Scientist: The target is a cyclic nucleotide-binding domain-containing protein from Oceanospirillales.

Its sequence is: MPENIPIHRLKDMPVFGGLRDDVVKQILEGSHYVEREAGEPFFLEGERGDSSFIVETGSAALFKLGESGQSHQIRSFLPGECFGAMALLGVYPRSGVVKALEPCRAVEIKADQLFTMYQADPEQYLLMFMNMARDLSRRLRDTDDQLVVCLDERIHAE

The starting minibinder is: MTRKEIVESVKDKVFDDLIEDFPELDPEFVEEILNRLVKLIEKRTDDLEEIVDILEAFEELFN

Folding the sequences together gives this model.
Amino acid sequence: MPENIPIHRLKDMPVFGGLRDDVVKQILEGSHYVEREAGEPFFLEGERGDSSFIVETGSAALFKLGESGQSHQIRSFLPGECFGAMALLGVYPRSGVVKALEPCRAVEIKADQLFTMYQADPEQYLLMFMNMARDLSRRLRDTDDQLVVCLDERIHAE
Amino acid sequence: MTRKEIVESVKDKVFDDLIEDFPELDPEFVEEILNRLVKLIEKRTDDLEEIVDILEAFEELFN
Repeated sequence: MPENIPIHRLKDMPVFGGLRDDVVKQILEGSHYVEREAGEPFFLEGERGDSSFIVETGSAALFKLGESGQSHQIRSFLPGECFGAMALLGVYPRSGVVKALEPCRAVEIKADQLFTMYQADPEQYLLMFMNMARDLSRRLRDTDDQLVVCLDERIHAE
Repeated sequence: MTRKEIVESVKDKVFDDLIEDFPELDPEFVEEILNRLVKLIEKRTDDLEEIVDILEAFEELFN
């Protein structure tokens, strides 16, 4: 039998911040765990993107190919963070590869369930979007700050 | 520009970028989401820079 997701453990994730318990329960009841070992993909570029993932334990990262053919790590995902977020808007081919950086357990949430939730309670659904966007904006600002420090150090080292 | 005009301009740019990048999206759905998202953000903060950052990060969720 499939393992039930322990709603009590997951409802405190930042992505669910401010959501009502009944809404979080509805999201998680239609969801299941996916586990991957280090280096193992959650999905590949071009695959049907009909689900979102929220990291419970471990970490994952998005990779994209550059013009040189080298794979570049674009963004990492830590516990509480979401990847494959396009499924929130609709079903599209994956734009890159997401794979585990270490043993990683994530909650997979299907696009059909997310759309049903939007129709039933759009403000609760959009609060989840806002939480993800706010968290990402903070990470992007932190990354920009680190880049400035690194660039200053390289200029002064020369 | 007023605060309202700045926020609307950023929202419109995010809309245009999403429709360009994902042409099969329903424009009415995307516009509804963005309009509701702006209102939700504004309930939580009146810091213009934070509002703009969250709207721009919303677009980045899908890259």

Where does it sit?

Colleague: On a mostly helical site, where the target's hydrophobic M86, L89, L126, F129, M130 and L136 are bordered by charged R75, E123 and R141. All structures and binding outcomes here are computed predictions, not measurements.

Scientist: What happens with D53->E and F62->M in the binder?

Colleague: Predicted binding is stronger, so both changes enter the running best. E53 keeps the salt bridge to target R141, and M62 meets the same target residues as phenylalanine: A85, M86, L89 and F129. Flexible methionine may fit better, but neither change is tested alone.

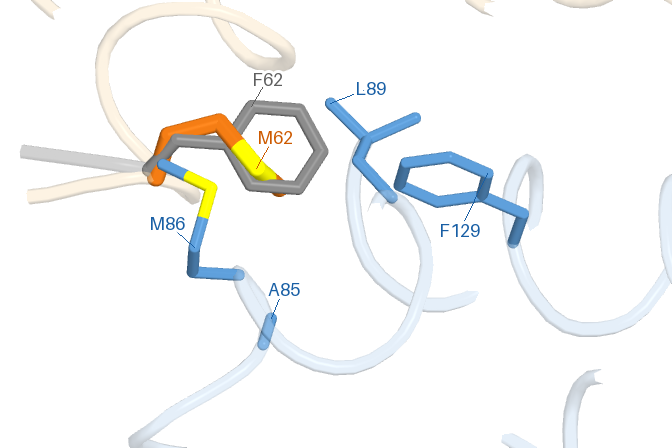
F62->M, with the old side chain gray, the new one orange, and target A85, M86, L89 and F129 blue. Here and below, any dashes link polar atoms that lie close in one sampled model; a bond that most other predictions lack is treated as absent in the text.

Scientist: And L37->K, I54->V and E60->R?

Colleague: Predicted binding is far weaker, with no reliable placement. L37 lay against target L126, F129 and M130, I54 against A133 and R134, and E60 paired with R75. Burying lysine and facing arginine with arginine could both hurt.

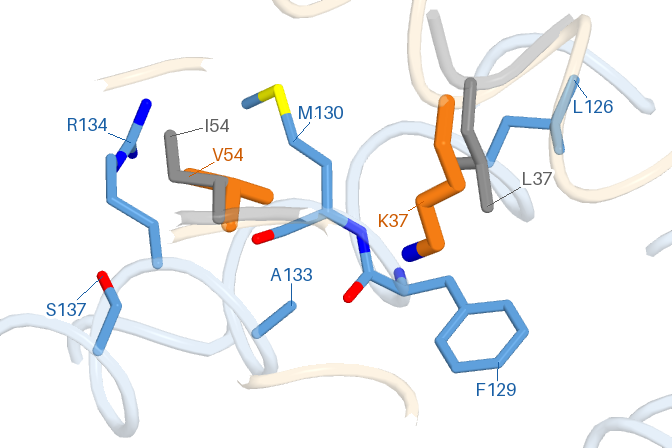
I54->V and L37->K overlaid on the earlier pose, near target L126, M130 and R134.

Scientist: What about R44->H with A57->G?

Colleague: Predicted binding is about the same, and the running best stands. Histidine keeps target M130 but loses L127, while glycine only grazes A133, L136 and S137, where alanine nestled. A new hydrogen bond from binder R36 to target Y118 may compensate.

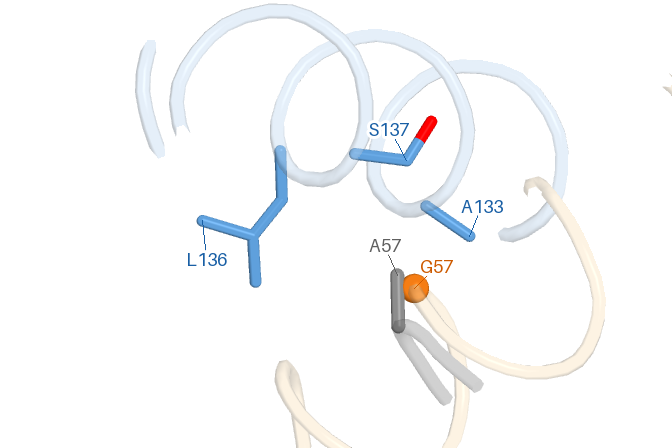
A57->G beside target A133, L136 and S137.

Scientist: How do L40->R, E53->D and L61->F fare?

Colleague: They give much weaker predicted binding and no dependable pose. D53 already bridged to target R141 in the starting design, so suspicion falls on the others. Arginine brings charge to target L126, L127 and M130, and phenylalanine may crowd leucine's niche by A85, F129, M132 and L136.

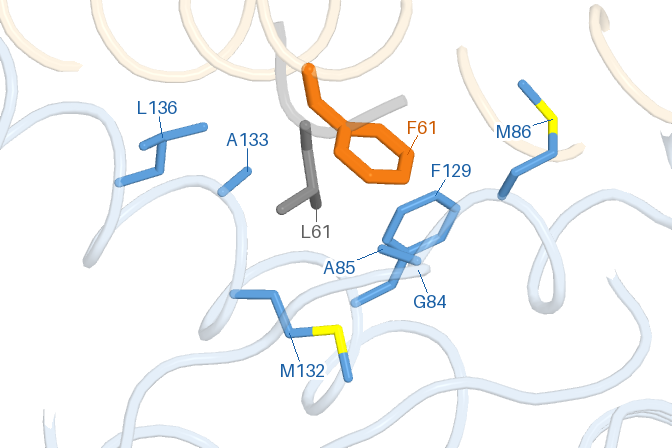
L61->F overlaid on the earlier pose, near target A85, F129 and M132.

Scientist: I54->K together with A57->L?

Colleague: Binding is predicted to be far weaker, and the placement is uncertain. Both original residues touch target A133. Lysine may be repelled by target R134, and leucine may overfill alanine's space.

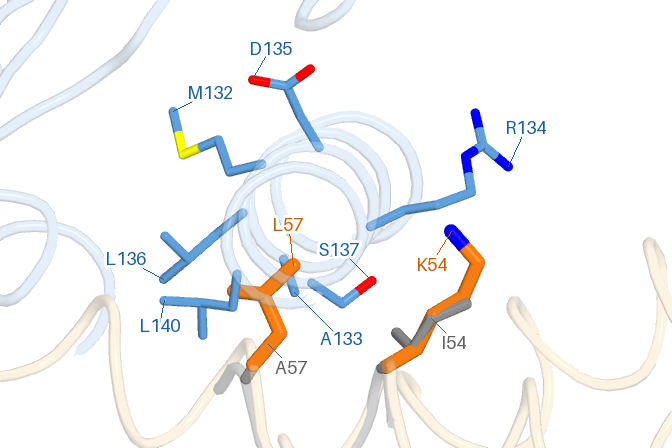
I54->K and A57->L overlaid on the earlier pose, near target A133, R134 and S137.

Scientist: What do L40->A and L61->K do?

Colleague: This candidate has much weaker predicted binding, without a settled pose. Both leucines covered hydrophobic target surface; alanine probably covers too little, while lysine would bury a charge.

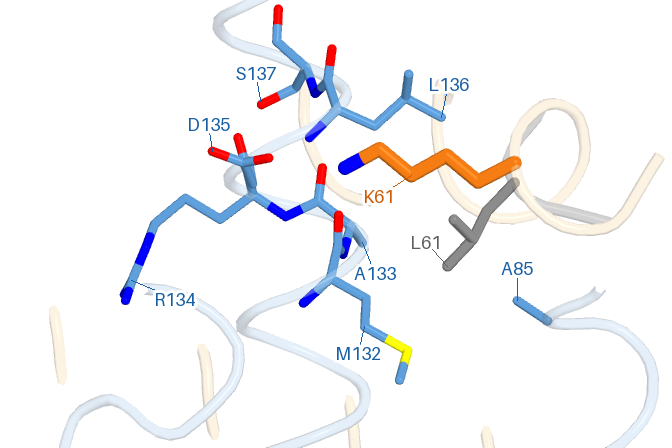
L61->K overlaid on the earlier pose, near target A85, M132 and L136.

Scientist: And K39->P, L40->V and N63->H?

Colleague: Predicted binding comes out stronger, and all three carry forward. V40 keeps target L126 and L127 but loses M130. H63 makes a backbone hydrogen bond to target K64, which asparagine only brushed. Binder position 39 has no lasting contact either way, and the credit cannot be divided.

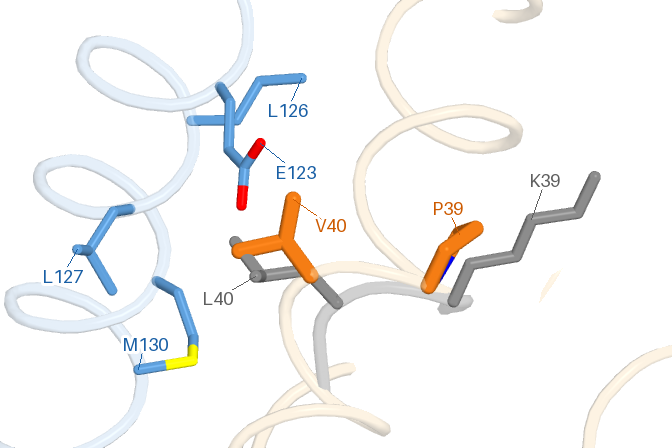
L40->V and K39->P with target E123, L126, L127 and M130.

Scientist: What about E24->D with L61->K?

Colleague: Far weaker binding is predicted, with no trustworthy pose. E24 rested against target Y92, and L61 in its hydrophobic niche. Both candidates containing K61 fare badly, suggesting that charge is unwelcome there.

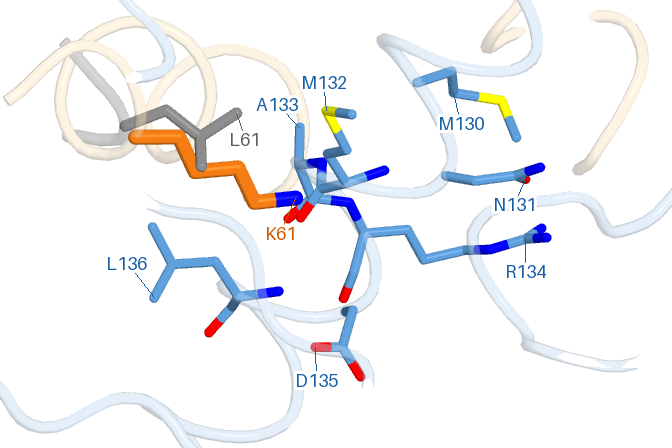
L61->K overlaid on the earlier pose, near target M132, A133 and L136.

Scientist: R36->T and H63->F?

Colleague: The pair makes predicted binding much weaker. F63 preserves the backbone bond to target K64. T36 still touches target L126 but loses the hydrogen bond to Y118, which may matter. The binder's loop also sheds contacts with target M86 and Y92.

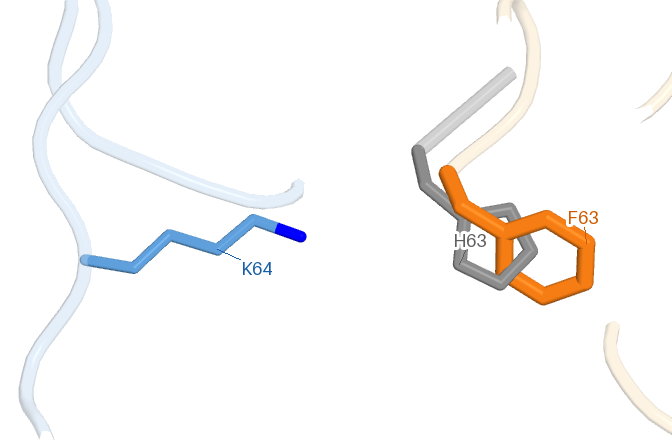
H63->F beside target K64.

Scientist: How about F22->R and R44->K?

Colleague: Predicted binding hardly moves, so neither is kept. R22 retains target M86 and trades Y92 for a hydrogen bond to P93's backbone. K44 retains target M130 but loses L127. Gains and losses may cancel.

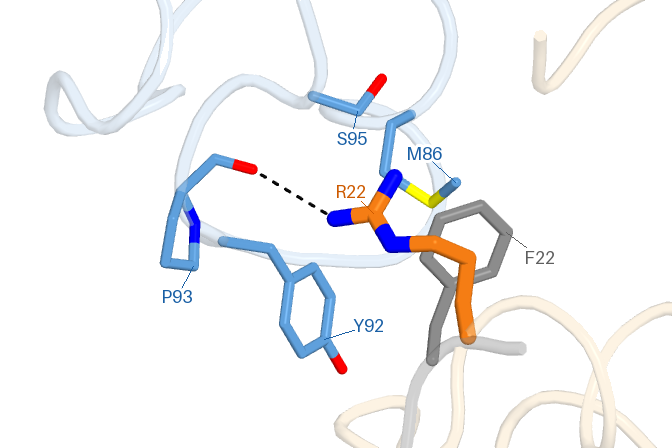
F22->R with target M86, Y92, P93 and S95.

Scientist: What comes of L18->R, V40->F and R44->A?

Colleague: Much weaker predicted binding, with the pose unresolved. L18 only skimmed target L89. Phenylalanine may be too bulky where valine met target L126 and L127, and alanine probably cannot reach M130 as arginine did.

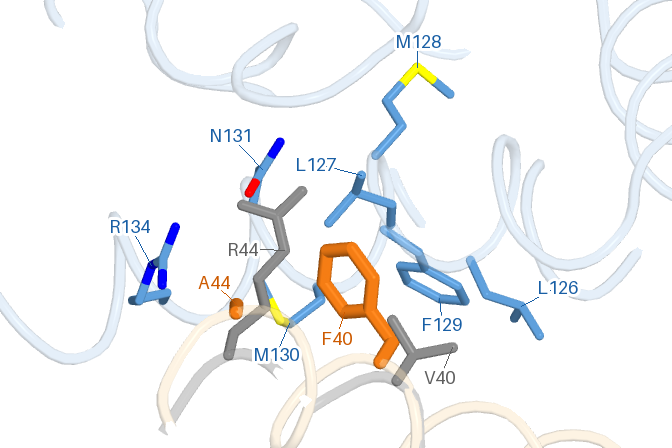
V40->F and R44->A overlaid on the earlier pose, near target L126, L127 and M130.

Scientist: And R44->L with E60->W?

Colleague: Modelled binding is far weaker. L44 keeps target M130 and swaps L127 for R134. W60 keeps a backbone bond to target R75 but loses the salt bridge and the L136 contact. The missing charge pair is a plausible cause, though binder loop contacts with target Y92 also vanish.

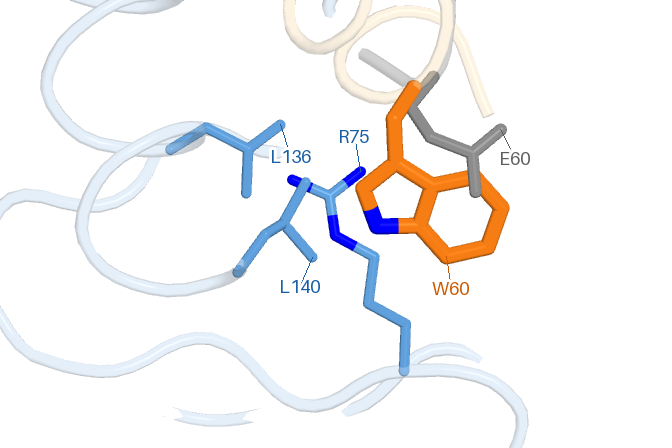
E60->W beside target R75, L136 and L140.

Scientist: F22->L, R44->K and I54->V?

Colleague: Here predicted binding is much weaker. L22 loses target Y92 and K44 loses L127, while V54 keeps R134 and adds A133. Binder L25 also lets go of target M86 and Y92. Since K44 appeared in a neutral candidate, the other changes seem likelier causes.

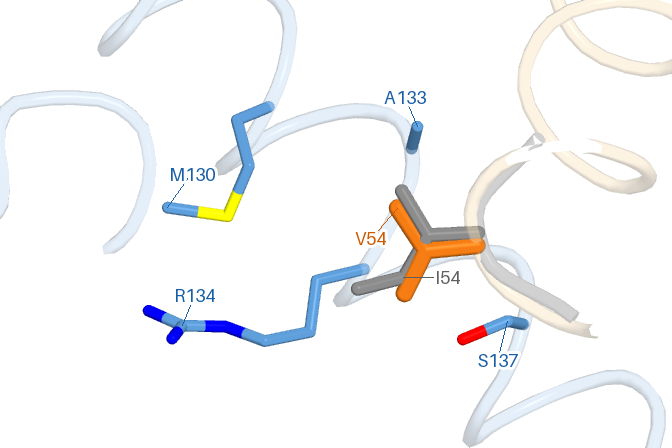
I54->V with target M130, A133, R134 and S137.

Scientist: What about L37->Y and E50->R?

Colleague: They leave predicted binding far weaker, and no clear pose emerges. E50 formed a salt bridge with target R138, which arginine would repel. Tyrosine may not fit leucine's place against target L126 and M130.

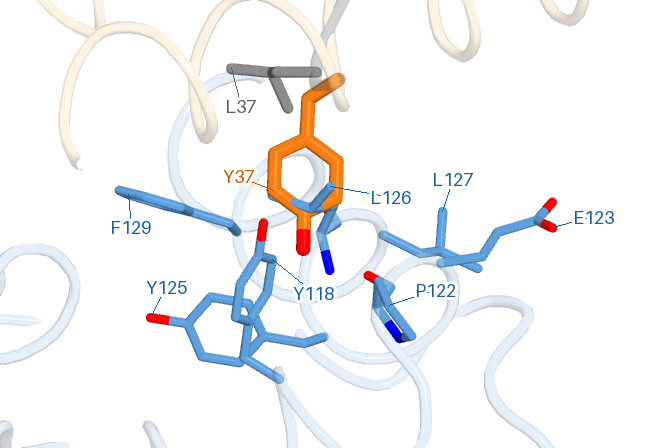
L37->Y overlaid on the earlier pose, near target Y118, L126 and F129.

Scientist: And F22->L with L61->I?

Colleague: Expected binding is much weaker. I61 touches the same target residues as leucine, so its contacts offer no explanation. L22 again loses target Y92, binder L25 loses M86, and H63's bond to target K64 disappears. A loosened loop or isoleucine's different branching could contribute.

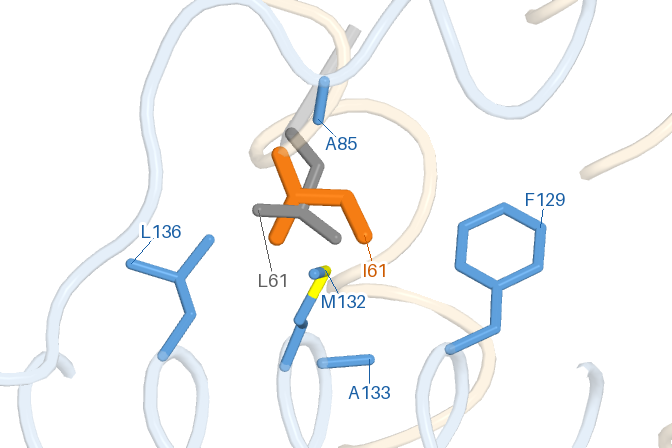
L61->I among target A85, F129, M132, A133 and L136.

Scientist: How do L25->F and E28->D fare?

Colleague: Stronger binding is predicted, and both are kept. Like leucine, F25 meets target M86, L89 and Y92, perhaps covering them more fully, although its effect is not isolated. Binder position 28 makes no stable contact before or after. Elsewhere, L37 regains target F129, while F22 loses target Y92 and H63 its bond to target K64.

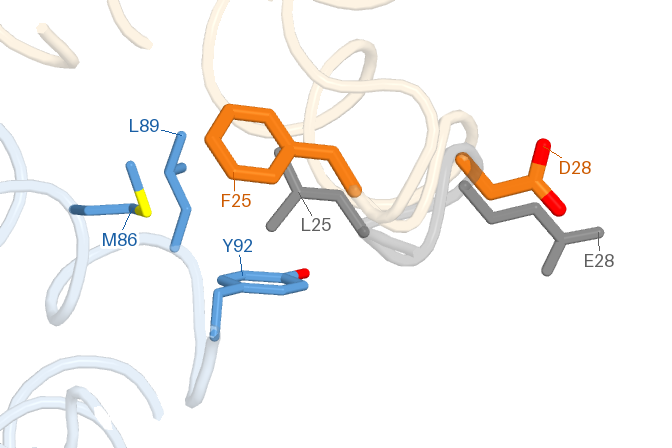
L25->F and E28->D with target M86, L89 and Y92.

Scientist: Which design is best overall?

Colleague: That one, with far stronger predicted binding than the start. It carries L25->F, E28->D, K39->P, L40->V, D53->E, F62->M and N63->H.

Its sequence is: MTRKEIVESVKDKVFDDLIEDFPEFDPDFVEEILNRLVPVIEKRTDDLEEIVEILEAFEELMH

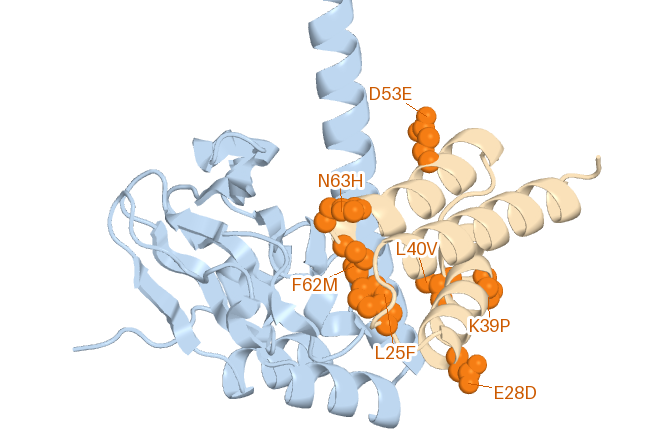
The final complex, target pale blue and binder pale orange, with side chains that differ from the start as orange spheres.

Scientist: So what does this target want from a binder?

Colleague: The predictions favor a closely fitted hydrophobic center: binder F25, F29 and M62 around target L89, I33, L37 and V40 along target L126, leucine at 61, and a small residue at 57. At the rim, they favor acidic E50, E53 and E60 facing target R138, R141 and R75, with binder K43 opposite target E123 and R36 bonding to target Y118.

They argue against charge at binder positions 37, 40, 54 and 61, large rings at 37, 40 and 61, leucine at 22, and losing the acids at 50 and 60. Because the changes come in groups, each single-position preference remains an inference.